# Mutating a nanobody against the spore protein CsgA

The target was the sigma-G-dependent sporulation-specific acid-soluble spore protein CsgA from Virgibacillus, possibly a single domain of it.

Target sequence: MKVDGVKTIKHTLLYLRESLANYTKDELGLAIYQKIETQNYKTEEEFVQNLDAKEVDYLDSLLKEEINYANSAKDTIRTHQLNEIYELLF

Starting nanobody (VHH), numbered sequentially along the chain: QVQLQESGGGSVQAGGSLTLSCAASGYTSSLKRSGWFRQAPGKENEGVAAISRITGRATYADSVKGRFTISRDNAKDTVYLRMNSLKPEDTAIYYCASAERRAESREEYQYWGQGTQVTVSS

The predicted pose of the binder on its target:
């Protein structure tokens, strides 16, 4: 079943959360994971605006790697979803 | 497509302040990133400050942190660089640049102004 014509911030953040689950041993990875779990952001912009500078730098490096992996695996949906956050960081 | 015009340059004594403006016109709704670059005679072009049009997050070169502030007014399609505590080393032509996508290096910026001269005398 597809959700026709409507994307929500929850879908984008769920893809990001899935990637972050492998990084929660790092303090910054865990901090970002907890923000997704505990906050109700209305937009991707709002989520990014609530990251501090260290979290932005950490997430930038993480997303570079995760997008490369998703693209190599030809997972176009995941590549697109992760890139919506990546484009906002810088 | 997009045209950028700098203004606000000029001459000032060391310790002084200036504010540069960069007005964008044309298809400006596509812009995601704006920045300021500078070039002194005989030196390489360097990034000074950049700002996300989407989030308002700013970044700065180490040489200007704490002295310069980049800001935006999306309603006016204008980006500003407020320069405080100016030093002779800040003397340069300052260029506004913008991009329709994420940009981290000079080569990734698509649109450029003609430049405005800033001169700081000791």
């Amino acid at each position: 079943m597809k959700v026709d014509g409507v994307k929500t911030i929850k879908h984008t953040l769920l893809y990001l959360r899935e990637s972050l689950a492998n990084y929660t041993k790092d303090e910054l990875g865990l901090a970002i994971y907890q923000k997704i779990e505990t906050q109700n952001y209305k937009t991707e912009e709002e989520f990014v605006q609530n990251l501090d500078a260290k979290e932005v730098d950490y997430l930038d490096s993480l997303l570079k790697e995760e997008i490369n992996y998703a693209n190599s695996a030809k997972d176009t949906i995941r590549t697109h979803q992760l890139n919506e956050i990546y484009e906002l960081l810088f | 497509q997009v045209q950028l015009q700098e203004s606000g340059g000029g001459s000032v004594q060391a310790g002084g302040s200036l504010t540069l403006s960069c007005a964008a016109s044309g298809y400006t709704s596509s812009l995601k990133r704006s920045g300021w670059f500078r070039q002194a005679p005989g030196k390489e072009n360097e990034g000074v400050a950049a700002i996300s049009r989407i989030t308002g997050r700013a970044t700065y070169a180490d040489s200007v942190k704490g002295r310069f502030t980049i800001s935006r007014d999306n309603a006016k399609d204008t980006v500003y660089l407020r320069m405080n505590s100016l030093k002779p080393e800040d003397t340069a032509i300052y260029y506004c640049a913008s991009a329709e996508r994420r940009a981290e290096s000079r080569e990734e910026y698509q649109y450029w102004g003609q430049g405005t001269q800033v001169t700081v005398s000791s």

All structures and binding outcomes here were estimated by computation, and none has been measured.

## K32L

Swapping in K32L was predicted to make the nanobody a much stronger binder. In CDR1, K32 had made no steady contact with the target, whereas leucine packed against the target's L88. The binder's R33, S52 and T55 also gained hydrogen bonds to the target backbone at F90, L88 and L89, respectively. A hydrophobic partner for L88 probably helped seat the binder against the target's C-terminus. This mutant became the working design.

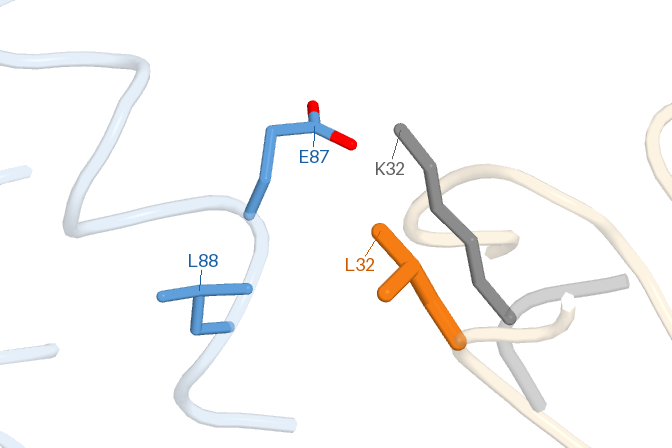
K32L near the target's E87 and L88, with the old side chain in gray, the new one in orange and target residues in blue. Each close-up shows one of several predicted models, with close polar atoms joined by dashes; the text goes by what most predictions agree on, which may be fewer bonds.

## L32S

For L32S, predicted affinity went down. Serine lost the packing on the target's L88, and the binder's R33 and S52 lost their hydrogen bonds to the target backbone. A small polar side chain seemed unable to stand in for leucine's hydrophobic surface, so L32 stayed.

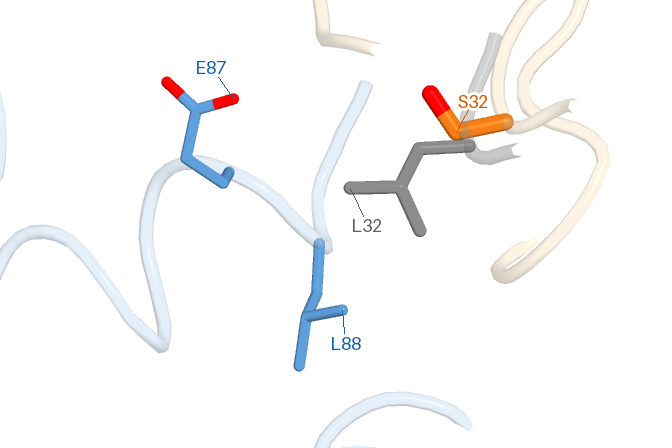
L32S near the target's E87 and L88.

## L32K and I54V

Introducing L32K and I54V together sharply decreased predicted affinity. This time lysine did pack on the target's L88, and it formed a salt bridge with E45. In CDR2, I54 had packed on the target's E45 and L88 and made a backbone hydrogen bond to Q49, while valine only packed on E45 and V48. Reversing the helpful K32L mutation was a plausible cause, though the pairing left each mutation's share unknown. Neither was kept.

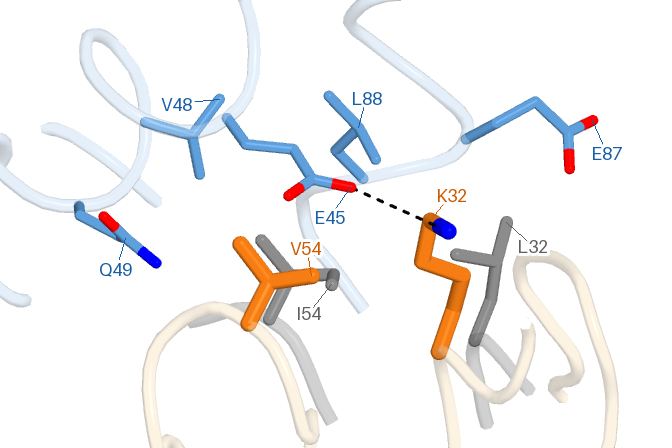
L32K and I54V with the target's E45, V48, Q49, E87 and L88.

## R57D

Swapping in R57D left a far weaker binder by prediction, with no reliable bound position. The binder's R57, in CDR2, had lain against the target's A53, V56 and F90 and formed a salt bridge with the target's D57. Aspartate probably gave up that reach while setting one negative charge against another. Arginine was retained.

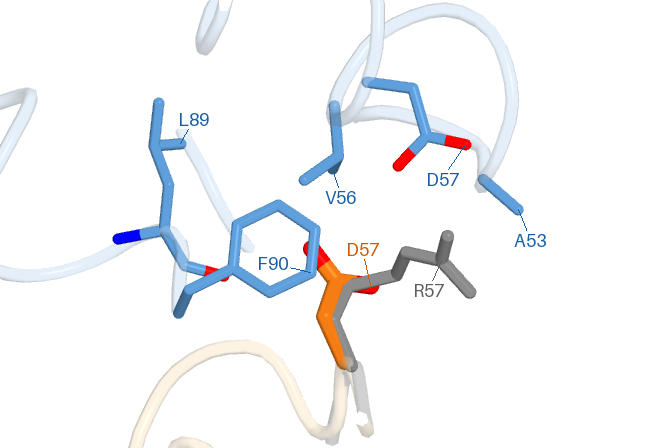
R57D, with the mutant laid onto the earlier design's pose, near the target's A53, V56, D57, L89 and F90.

## I54L and T55S

With I54L and T55S, computed affinity fell steeply. L54 still packed on the target's E45 and L88, but touched Q49 without the former backbone hydrogen bond. S55 kept threonine's hydrogen bond to the target's L89 backbone while trading packing on V48 and L89 for V56. The binder's R33 and S52 lost their hydrogen bonds to the target backbone, and R57 came away from the target's A53.

Both mutations were chemically mild, suggesting that shape mattered in this part of CDR2, although neither could be blamed individually. The working design stood.

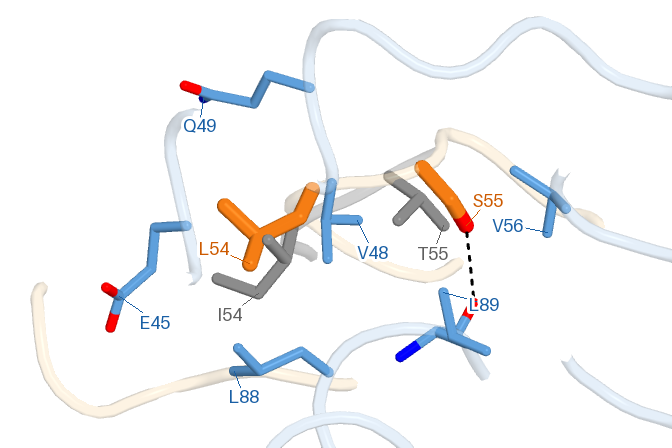
I54L and T55S with the target's E45, V48, Q49, V56, L88 and L89.

## T55W

Introducing T55W greatly decreased modelled affinity, and the mutant could not be placed on the target with confidence. Threonine had packed on the target's V48 and L89 while hydrogen bonding to the L89 backbone. Tryptophan lacks that hydroxyl and was probably too large for the space. T55 remained.

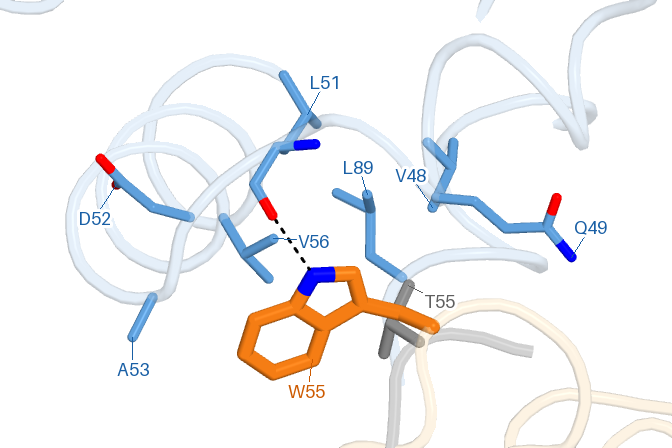
T55W among the target's V48, Q49, L51, D52, A53, V56 and L89.

## S52M

Swapping in S52M was expected to make a much weaker binder. In CDR2, serine had hydrogen bonded to the target's L88 backbone and packed on F90, whereas methionine simply packed on both residues. The binder's R53 gained a salt bridge with the target's E45, but L32 lost its packing on L88, and R33 and I54 lost their hydrogen bonds to the target. The longer side chain may have pushed its neighbours out of place. The mutation was dropped.

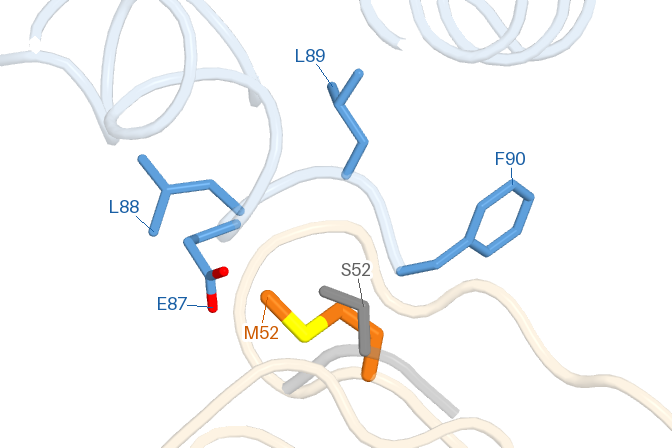
S52M beside the target's E87, L88, L89 and F90.

## R57Y

For R57Y, the affinity prediction pointed sharply down. Tyrosine preserved the packing on the target's A53, V56 and F90, but met the target's D57 with packing and a hydrogen bond in place of the salt bridge. The binder's S52 and I54 lost contacts with the target's L88, and I54 lost its bond to Q49. In CDR3, R102 gained a hydrogen bond to the target's Y86 but came close to the like-charged K64.

Together with R57D, this suggested that binder position 57 needed positive charge as well as reach. R57 stayed.

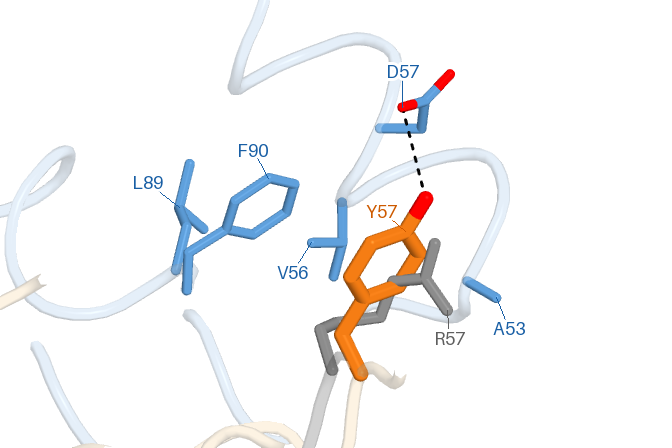
R57Y near the target's A53, V56, D57, L89 and F90.

## T55W and R102N

Introducing T55W with R102N severely decreased predicted affinity and left the binding arrangement uncertain. Besides T55's contacts with the target's V48 and L89, the pair put at stake R102's salt bridge with D60, hydrogen bonds with Y86 and E87, and packing on Y86, E87 and F90. Asparagine is short and neutral, but T55W alone had already given a similar result, so the effect of R102N could not be read. Both were discarded.

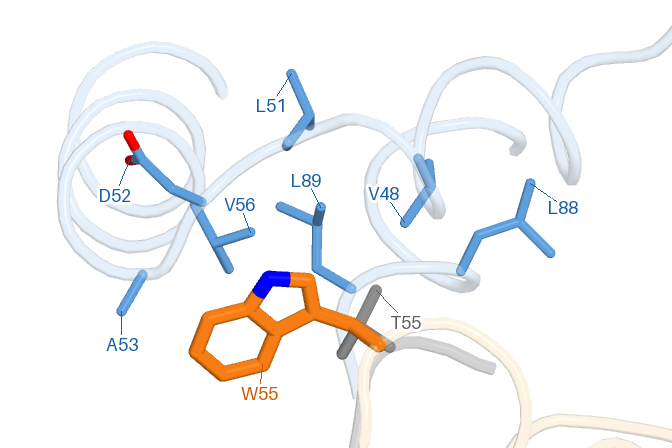
T55W, from the mutant also carrying R102N, with the target's V48, L51, D52, A53, V56, L88 and L89.

## L32H

Swapping in L32H gave a weaker predicted binder. Histidine kept the packing on the target's L88 and added a hydrogen bond to the E87 backbone. The binder's I54 picked up the target's V48, and R102 bonded to Y86, but R33, S52 and I54 lost hydrogen bonds to the target. Merely touching L88 was apparently not enough, and leucine's nonpolar shape seemed to suit the site better. L32 was retained.

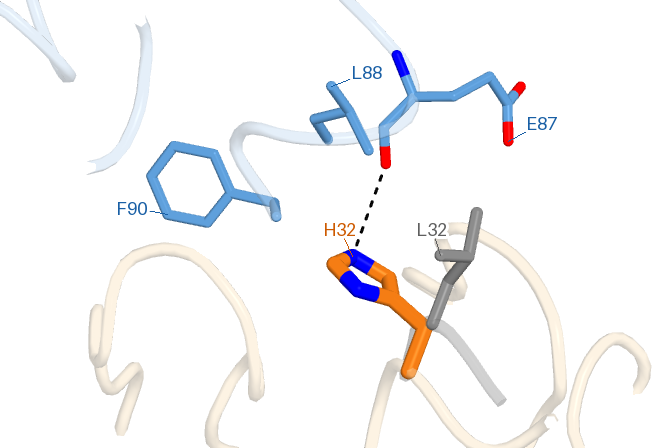
L32H near the target's E87, L88 and F90.

## S52R

With S52R, predicted affinity dropped heavily, and no dependable model of the complex emerged. Serine had fitted against the target's L88 backbone and F90. Arginine brought bulk and charge to that hydrophobic spot and, like methionine, probably needed more room than was available. The working design was unchanged.

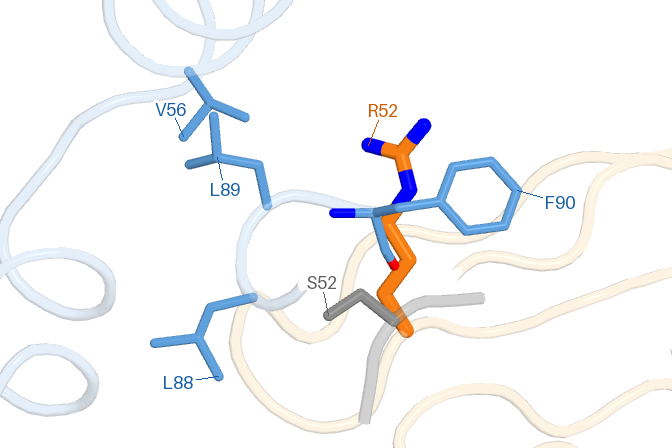
S52R beside the target's V56, L88, L89 and F90.

## R33S and I54V

Introducing R33S and I54V increased predicted affinity. In CDR1, S33 still packed on the target's F90 but lacked arginine's hydrogen bond to its backbone. V54 kept isoleucine's contacts with the target's E45, Q49 and L88 and added packing on V48.

Nearby contacts rearranged. The binder's L32 reached the target's F90, and R53 formed a salt bridge with E45. The hydrogen bonds from the binder's S52 and T55 moved to the F90 backbone from L88 and L89, and T55 let go of V48. Smaller side chains may have let the loops settle more comfortably, but neither mutation could be credited alone. I54V had also appeared in a much poorer mutant, alongside L32K, so its partner mattered. This pair was carried into the working design.

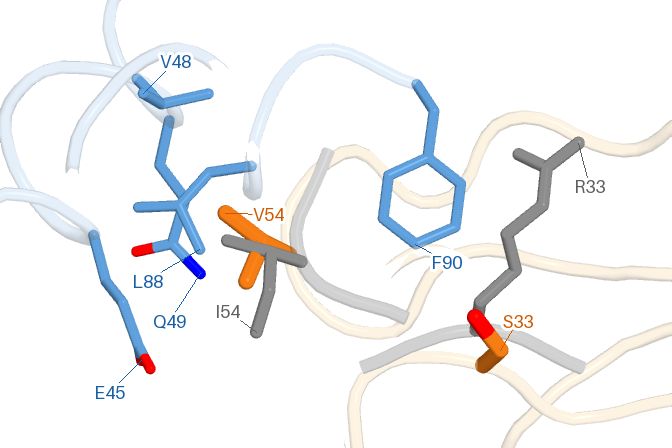
R33S and I54V with the target's E45, V48, Q49, L88 and F90.

## T55L

Swapping in T55L was predicted to weaken binding. Leucine packed on the target's V48, V56, L89 and F90, but gave up threonine's hydrogen bond to the F90 backbone, and the binder's V54 lost its packing on V48 and L88. As with tryptophan, the added bulk probably fitted poorly, here apparently at a neighbour's expense. Threonine stayed.

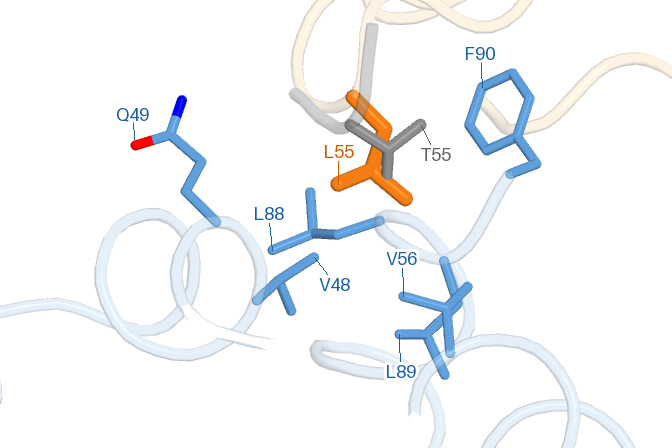
T55L among the target's V48, Q49, V56, L88, L89 and F90.

## S52A

For S52A, computed affinity went up. Alanine kept the packing on the target's F90 without serine's hydrogen bond to its backbone. The binder's T55 moved from F90 back to the target's L89, both packing on it and bonding to its backbone. The binder's L32 and S33 left F90, and L32 gained the target's E87.

Set beside methionine and arginine, alanine suggested that small size mattered more than hydrogen bonding at position 52. S52A joined the working design.

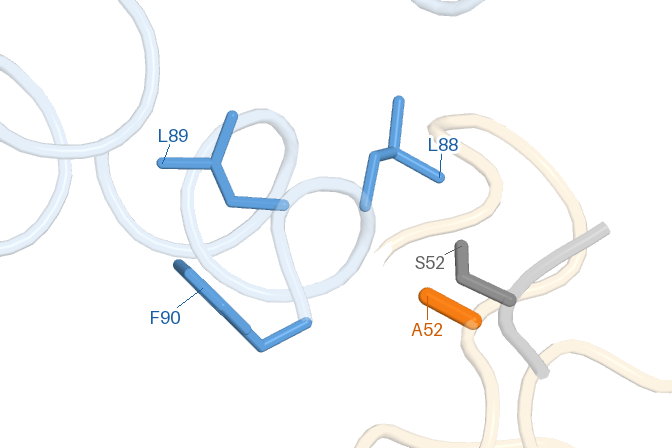
S52A beside the target's L88, L89 and F90.

## L32N and V54I

Introducing L32N and V54I decreased predicted affinity. Leucine had packed on the target's E87 and L88, whereas asparagine only grazed L88. Isoleucine kept valine's packing on the target's E45, V48 and Q49 but lost L88. The binder's T55 gained the target's V56, and R102 no longer sat close to K64. The loosened hold on L88 was a likely cause, though the mutations' effects could not be separated. Neither was adopted.

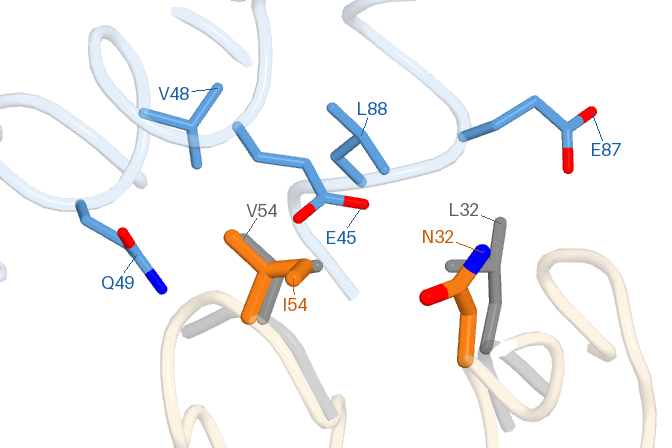
L32N and V54I with the target's E45, V48, Q49, E87 and L88.

## R102L

Swapping in R102L left a far weaker predicted binder, whose placement on the target was unresolved. Arginine had formed a salt bridge with the target's D60, hydrogen bonded with Y86 and E87, and packed on Y86, E87 and F90. Leucine would relieve the repulsion from the target's K64, but its side chain could supply neither the salt bridge nor a hydrogen bond, which probably mattered more. R102 was kept.

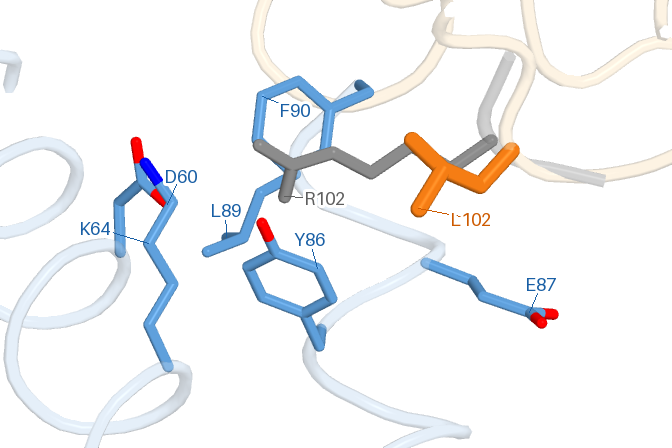
R102L with the target's D60, K64, Y86, E87, L89 and F90.

## The final design

The best design overall carried K32L, R33S, S52A and I54V. It was predicted to bind far better than the starting nanobody, with a confidently modelled interface.

Final sequence: QVQLQESGGGSVQAGGSLTLSCAASGYTSSLLSSGWFRQAPGKENEGVAAIARVTGRATYADSVKGRFTISRDNAKDTVYLRMNSLKPEDTAIYYCASAERRAESREEYQYWGQGTQVTVSS

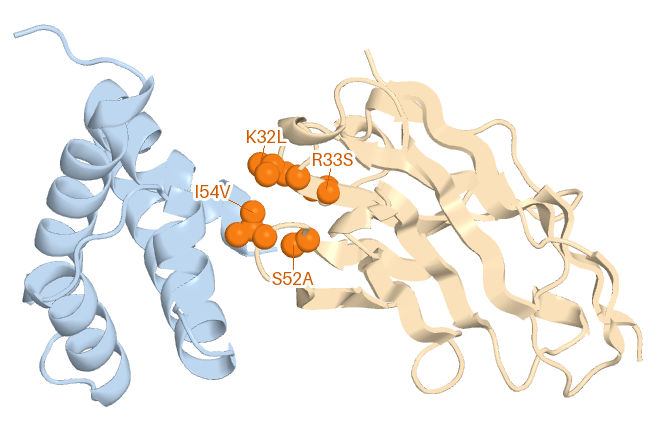
The whole final complex, with the target in pale blue, the binder in pale orange and the side chains that differ from the start as orange spheres.

## What this target wants from a binder

The predictions favored a close, largely hydrophobic fit around the target's C-terminal L88, L89 and F90. On the binder, that meant leucine at 32 against L88, a very small residue at 52 against F90, and threonine at 55 bonding to the backbone of that stretch, with T59 also resting on F90. Valine at 54, against the target's E45, V48, Q49 and L88, was favored together with serine at 33, though their separate value stayed unknown.

Around this patch, the predictions favored arginines facing acidic residues: the binder's R57 with the target's D57, and R102 with D60, both also packing on F90. The binder's R53 paired with the target's E45 but was never mutated.

They disfavored polar or charged residues at binder position 32, bulk at 52 or 55, and replacing R57 or R102. A new contact was of little predicted use when it came at the cost of its neighbours' fit.